# Editing a minibinder against an FMN reductase

The target is FMN reductase (NADPH) from Actinomycetes.

Target sequence: MSSIVGVVAGPEPGGRTAAAVAGILAGAEKAGDSTRLIELSQTPFDEVTAAFAEADAVVFGSPVYRAGHTASLKALLEATERGKWGEKTAPLQGKAAAVVLTGATGHHFLAVDGLRSVLAGFFAVQVLSPGLYLDHSGYVDRNTLTDDSAELAAAHGRALSDLTTAVRSSEALRSITPVV

Starting binder sequence: SDEELYERLVQIFKNYIKAMGFTKGVEESSKIKAKKMLEYIKNGGTDLKALVKELLKEYIKKEGAADESEITDEELDDVAEFMAEDIEDYIAKR

All structures and effects on binding described here are computed predictions, and none has been tested by experiment.

## The binder's first and fourth helices

Trial 1 changes the binder's R to G at position 8, Y to E at position 16 and D to L at position 89, and is predicted to impair binding. In the starting design, R8 on helix 1 and D89 on helix 4 form salt bridges with target E12 and R142, respectively, while Y16 lies against target P11, E12 and Y65. The variant cannot be placed reliably, perhaps because it removes both bridging charges and brings an acid near E12. The starting design remains the running best.

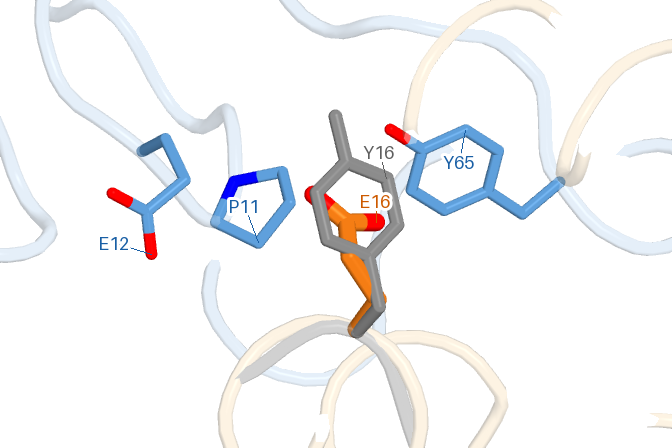
Y to E at position 16, overlaid on the earlier pose, with the old side chain gray, the new one orange and target P11, E12 and Y65 blue. Dashes in these pictures mark polar contacts in a single prediction; the description keeps to bonds found in a majority of the models.

Trial 2 makes E to N at position 68 and D to Y at position 78, with little change in expected affinity. Loop position 68 has no lasting contact either way. On helix 4, D78 touches only target A104, whereas tyrosine also reaches T102 and hydrogen bonds to the G103 backbone. Other contacts shift, and lost packing by binder E75, E81 and F82 may offset the gains. Neither edit is kept.

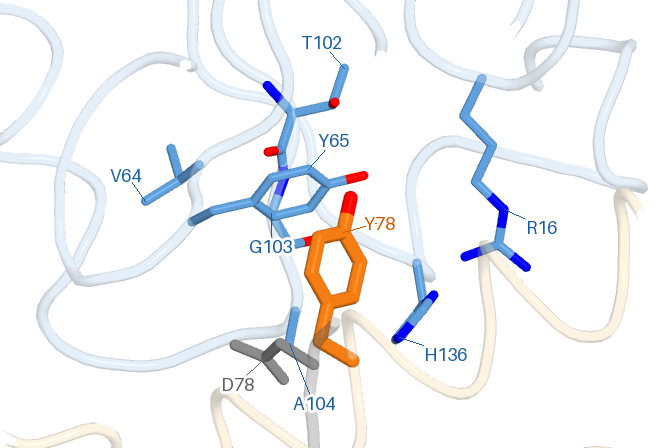
D to Y at position 78, beside target T102, G103 and A104.

In trial 3, Y to W at position 16, D to E at position 67 and V to L at position 79 are expected to reduce affinity. Binder Y16 and V79 both rest on target Y65, while loop residue D67 only grazes target R66. Larger side chains may crowd Y65, though the variant's placement is too uncertain to show this.

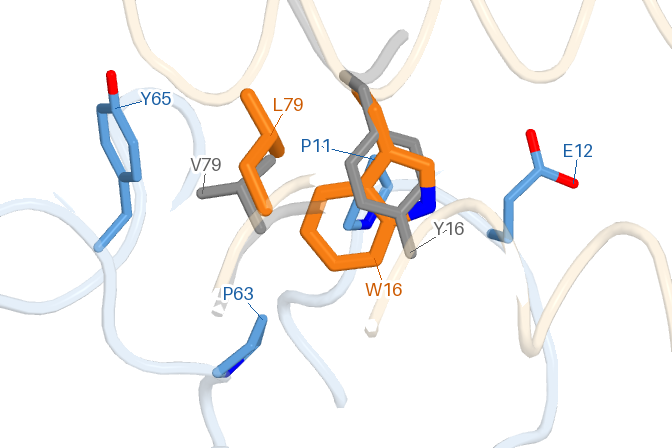
Y to W at position 16 and V to L at position 79, with target P11, E12, P63 and Y65.

Trial 4 pairs N to F at position 15 with E to D at position 85, and is predicted to impair binding severely. Binder N15 hydrogen bonds to target E12 and the P11 backbone, and E85 forms a salt bridge with target R16. No dependable pose emerges for the variant. Phenylalanine cannot supply those hydrogen bonds, and the shorter aspartate may fall short of R16.

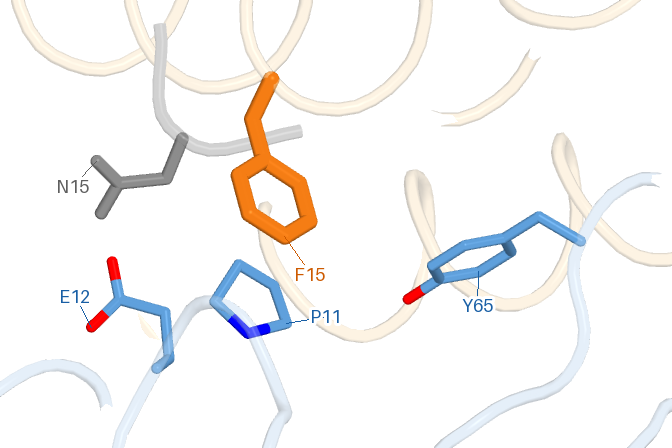
N to F at position 15, near target P11, E12 and Y65.

Trial 5, R to N at position 8 with I to N at position 12, is expected to reduce affinity. Both original helix 1 residues engage target E12, one by charge and the other by packing. The new contacts are unresolved, but a small, neutral, polar side chain seems poorly suited to either role.

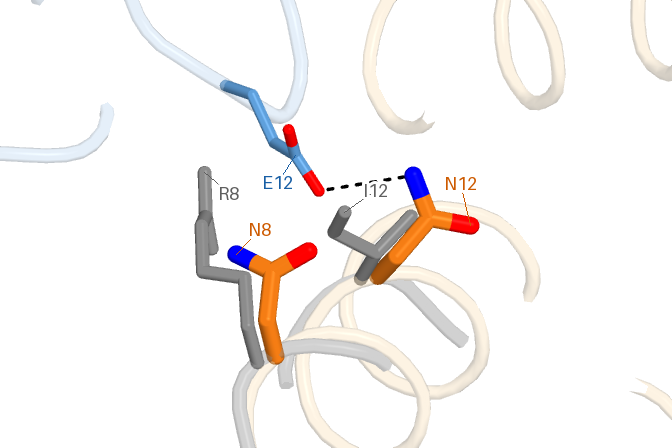
R to N at position 8 and I to N at position 12, beside target E12.

Trial 6 makes M to L at position 37 and F to N at position 82, and is predicted to improve binding greatly. Position 37, on helix 2, has no persistent target contact before or after. On helix 4, F82 presses against target R16, P63, Y65, T102 and G103, and asparagine trades this packing for a hydrogen bond to R16. Binder A19 and M20 gain contact with target T70 and Y65, respectively, and D78 replaces E81 as the hydrogen bond partner of target H136.

A compact amide may suit this partly polar patch better than a ring, although the two edits are not tested separately. Both are carried forward in the new running best.

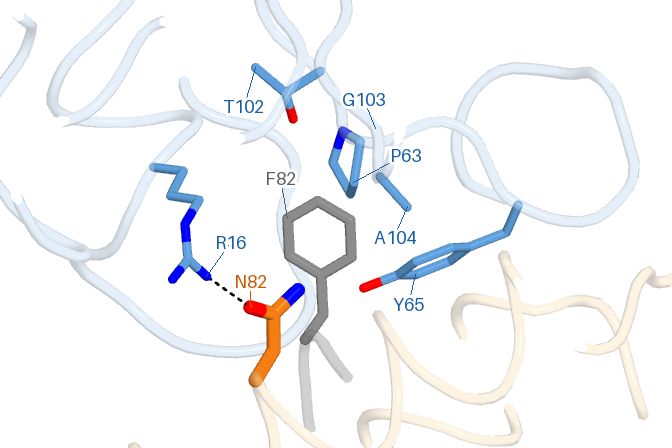
F to N at position 82, among target R16, P63, Y65, T102 and G103.

## The binder's loops around target R66

In trial 7, F to Q at position 22 and E to I at position 85 are expected to reduce affinity sharply. In the running best, F22, in the loop after helix 1, lies against target R66, and E85 bridges target R16 and R142. The variant has no trustworthy pose, plausibly because it gives up both an aromatic surface and a charge that complement these arginines.

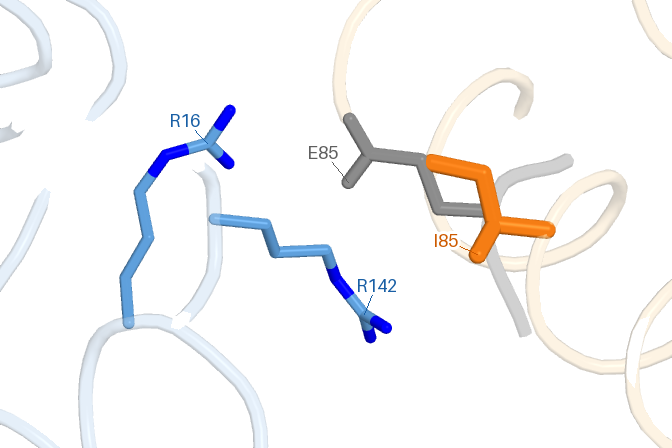
E to I at position 85, with target R16 and R142.

Trial 8 combines Y to Q at position 16 with G to Y at position 21, leaving predicted binding about the same. Binder Q16 exchanges packing against target P11 and E12 for packing and a hydrogen bond with Y65. In the loop, where glycine hardly meets the target, Y21 reaches target H69, T70, A71 and K74 and makes backbone hydrogen bonds. Binder N15 loses its bond to target P11. The broader contact brings no clear net benefit, and the edits are dropped.

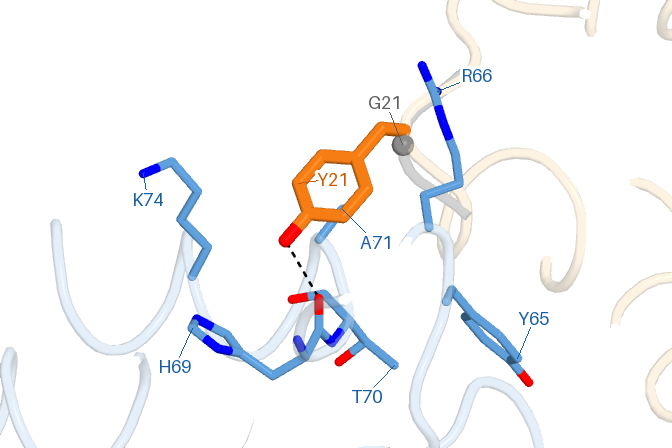
G to Y at position 21, near target H69, T70, A71 and K74.

Trial 9 introduces Q to Y at position 11 and F to D at position 22, which are predicted to impair binding strongly. Binder position 11, on helix 1, only skims the target with either residue. D22 replaces the ring's packing against target R66 with a salt bridge. An exposed charge pair may be worth less than a ring lying along the arginine, though the edit at position 11 could contribute.

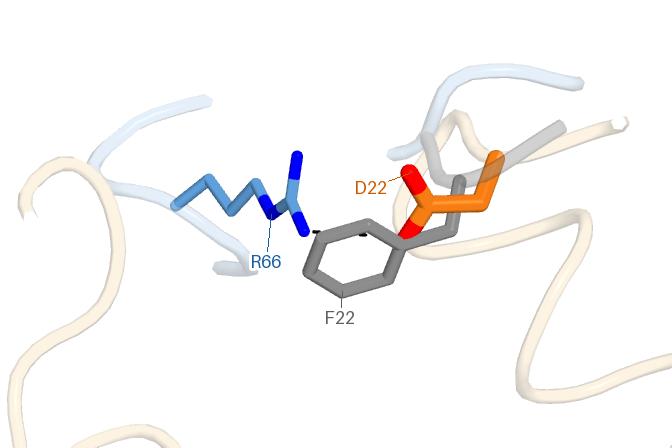
F to D at position 22, beside target R66.

For trial 10, R to E at position 8, F to N at position 22 and E to R at position 81 are expected to reduce affinity greatly. Binder E8 now puts a negative charge beside target E12, and N22 scarcely reaches target R66. On helix 4, R81 touches target H136 but lacks the salt bridge that E81 makes with target R16. Any of these changes could be costly.

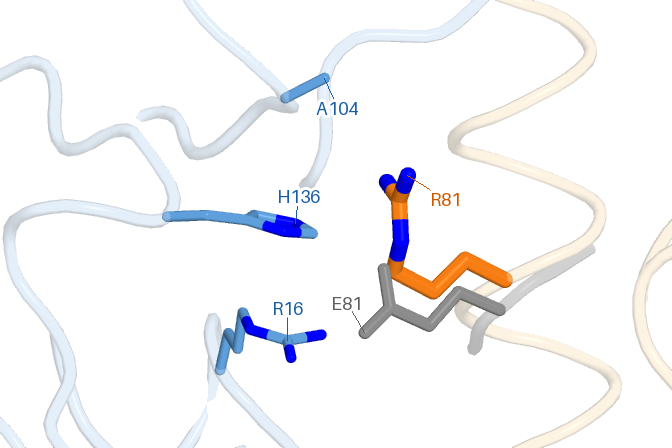
E to R at position 81, with target R16, A104 and H136.

Trial 11 changes D to W at position 67 and I to D at position 71, and is predicted to impair binding. Both sit in the binder loop before helix 4. Tryptophan replaces a salt bridge to target R66 with packing, while D71 loses the contact that isoleucine makes there. R66 may be better served by the original pairing of an acid and a nonpolar neighbor.

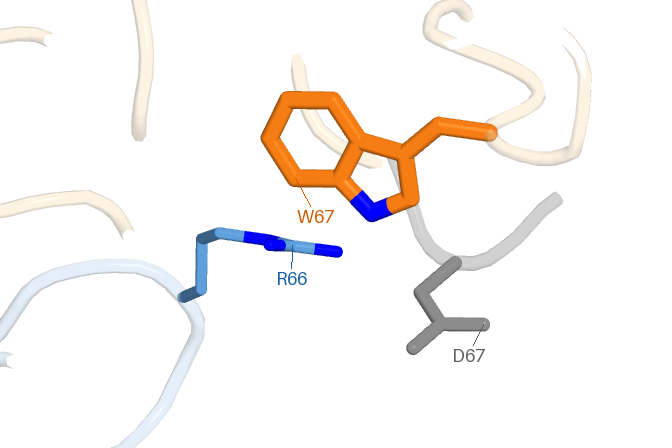
D to W at position 67, beside target R66.

## Around target Y65 and the T102 to A104 segment

Trial 12 makes A to G at position 34, K to E at position 61 and D to Y at position 78, which together are expected to enhance affinity. Positions 34 and 61, on binder helices 2 and 3, make no sustained target contact. D78 touches target A104 and hydrogen bonds to H136, whereas Y78 lies against Y65, G103, A104 and H136 and bonds to the backbone of T102 and G103. Binder E81 regains target H136, and M20 adds packing against target R66.

Tyrosine's ring and hydroxyl seem to suit this exposed backbone. However, the same edit accompanies no net gain in trial 2, so the benefit may depend on binder N82 or on the other edits. All three edits enter the running best.

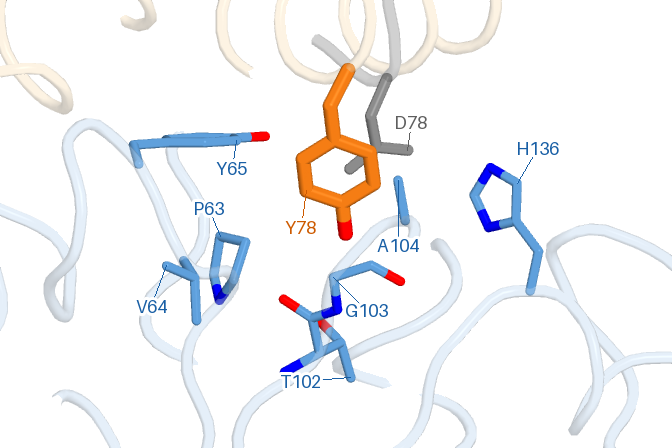
D to Y at position 78, among target Y65, T102, G103, A104 and H136.

In trial 13, Y to F at position 16 and K to R at position 18 leave expected affinity essentially unchanged. Binder F16 keeps the packing against target P11 and Y65 and adds E12, suggesting that the tyrosine hydroxyl matters little. Position 18 only brushes target A71 with either residue. The running best stays as it is.

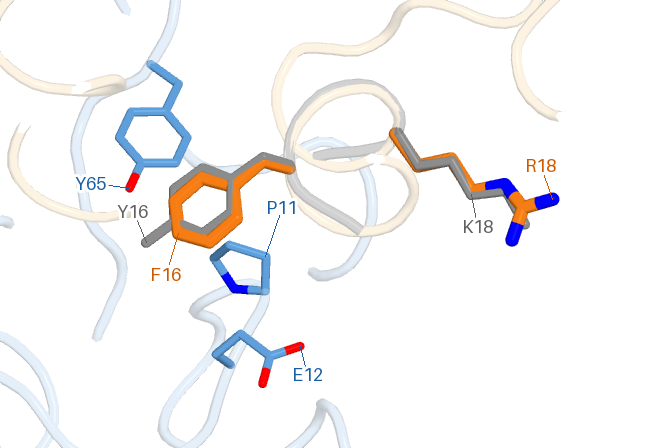
Y to F at position 16 and K to R at position 18, with target P11, E12 and Y65.

Trial 14, F to Q at position 22 with Y to S at position 78, is predicted to impair binding markedly. Binder Q22 and S78 retain only marginal contact with target R66 and A104, respectively, and binder M20 loses its packing and backbone hydrogen bond with R66. Serine keeps a hydroxyl but is probably too short to reach the target backbone. With both rings gone, neither loss can be weighed alone.

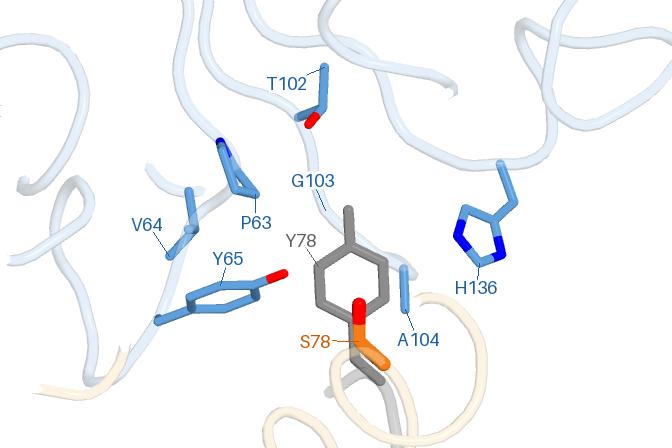
Y to S at position 78, near target Y65, T102, G103, A104 and H136.

Trial 15 joins Y to Q at position 16 with Y to K at position 78, and is expected to reduce affinity substantially. Binder Q16 hydrogen bonds to target Y65 but gives up the ring's packing. K78 still touches target A104 and H136, without the bonds to T102 and G103. Since Q16 is tolerated in trial 8, losing Y78 is the likelier cause, though the surrounding sequence differs.

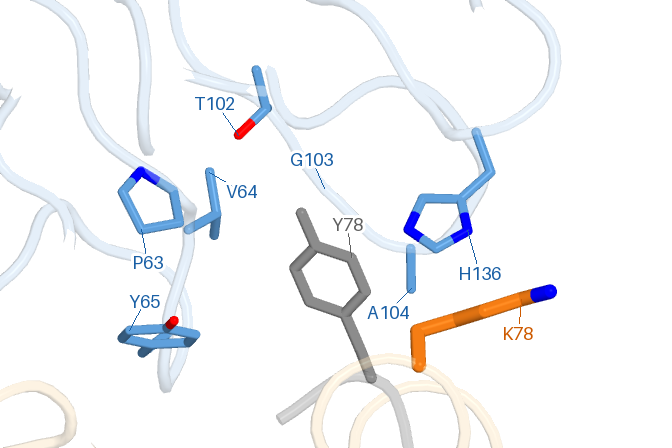
Y to K at position 78, with target T102, G103, A104 and H136.

## Helix 4 opposite target R16 and R142

In trial 16, E to G at position 74, E to L at position 85 and D to Y at position 86 are predicted to impair binding severely. Binder position 74 stays peripheral. L85 touches target R142 and Y86 touches target E12 and P13, but the original acids' salt bridges to R16 and R142 disappear, as does the bond from binder N82 to R16. Packing appears to be a poor substitute for charge here.

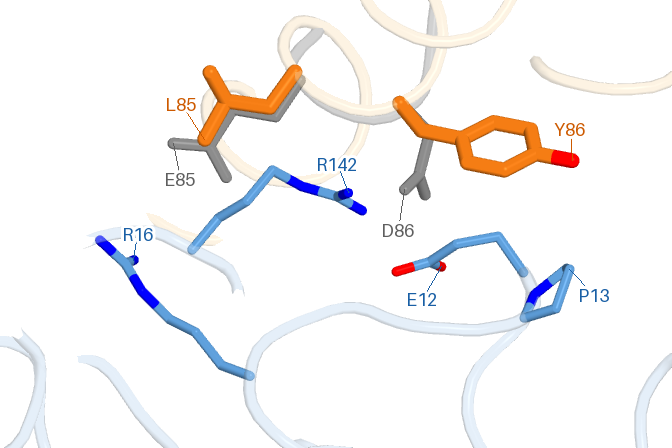
E to L at position 85 and D to Y at position 86, with target E12, P13, R16 and R142.

Trial 17 makes Y to I at position 78, E to Q at position 81 and E to K at position 85, and is expected to reduce affinity sharply. The variant cannot be positioned with confidence. Isoleucine lacks the hydrogen bonding hydroxyl of binder Y78, glutamine neutralizes a partner of target R16, and lysine may repel target R16 and R142.

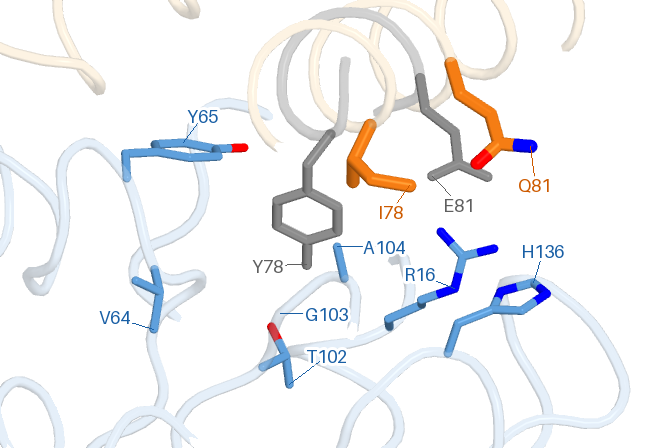
Y to I at position 78 and E to Q at position 81, near target R16, Y65, G103 and H136.

Trial 18 changes N to M at position 15 and N to W at position 82, and is predicted to impair binding greatly. Binder M15 still touches target P11 but loses the hydrogen bonds to P11 and E12. W82 covers target R16, P63, T102 and G103 and bonds to H136, giving up asparagine's bonds to R16 and Y65. Binder Y16, M20 and Y78 each lose some packing. As in trial 6, bulk at position 82 may be unfavorable, but position 15 could also account for the result.

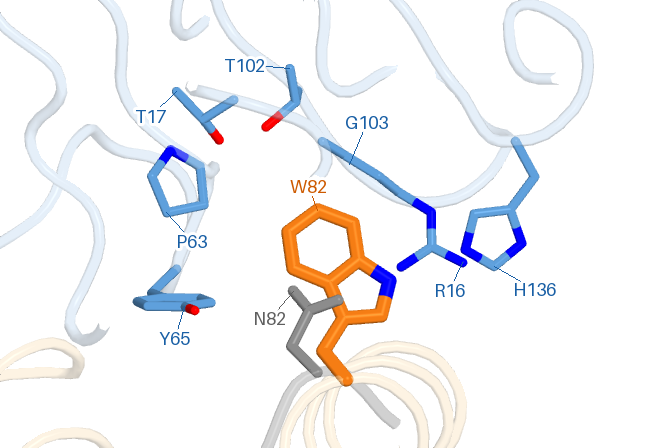
N to W at position 82, among target R16, P63, T102, G103 and H136.

## The whole interface

The best design overall comes from trial 12 and is predicted to improve binding greatly over the start, with a confidently modeled interface. It carries A to G at position 34, M to L at position 37, K to E at position 61, D to Y at position 78 and F to N at position 82.

Final binder sequence: SDEELYERLVQIFKNYIKAMGFTKGVEESSKIKGKKLLEYIKNGGTDLKALVKELLKEYIEKEGAADESEITDEELDYVAENMAEDIEDYIAKR

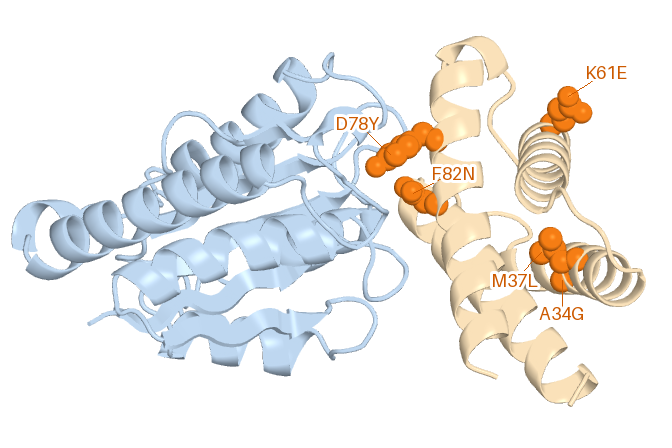
The final complex, with the target pale blue, the binder pale orange and side chains that differ from the start as orange spheres.

Because every trial combines edits, preferences at single positions are inferences. On binder helix 4, the predictions favor tyrosine at 78 against target T102 to A104, together with a small hydrogen bonding residue at 82 and acids at 81, 85, 86 and 89 facing target R16 and R142. On helix 1, they favor arginine at 8 and a nonpolar residue at 12 beside target E12, asparagine at 15, and tyrosine or phenylalanine at 16 against target P11 and Y65. In the binder loops, they favor phenylalanine at 22, an acid at 67 and isoleucine at 71 around target R66.

The predictions disfavor like charges beside target E12, R16 or R142, polar replacements at binder position 22, and bulky residues in place of the asparagines at 15 and 82. Matching the local chemistry appears to matter more than simply covering more of the target.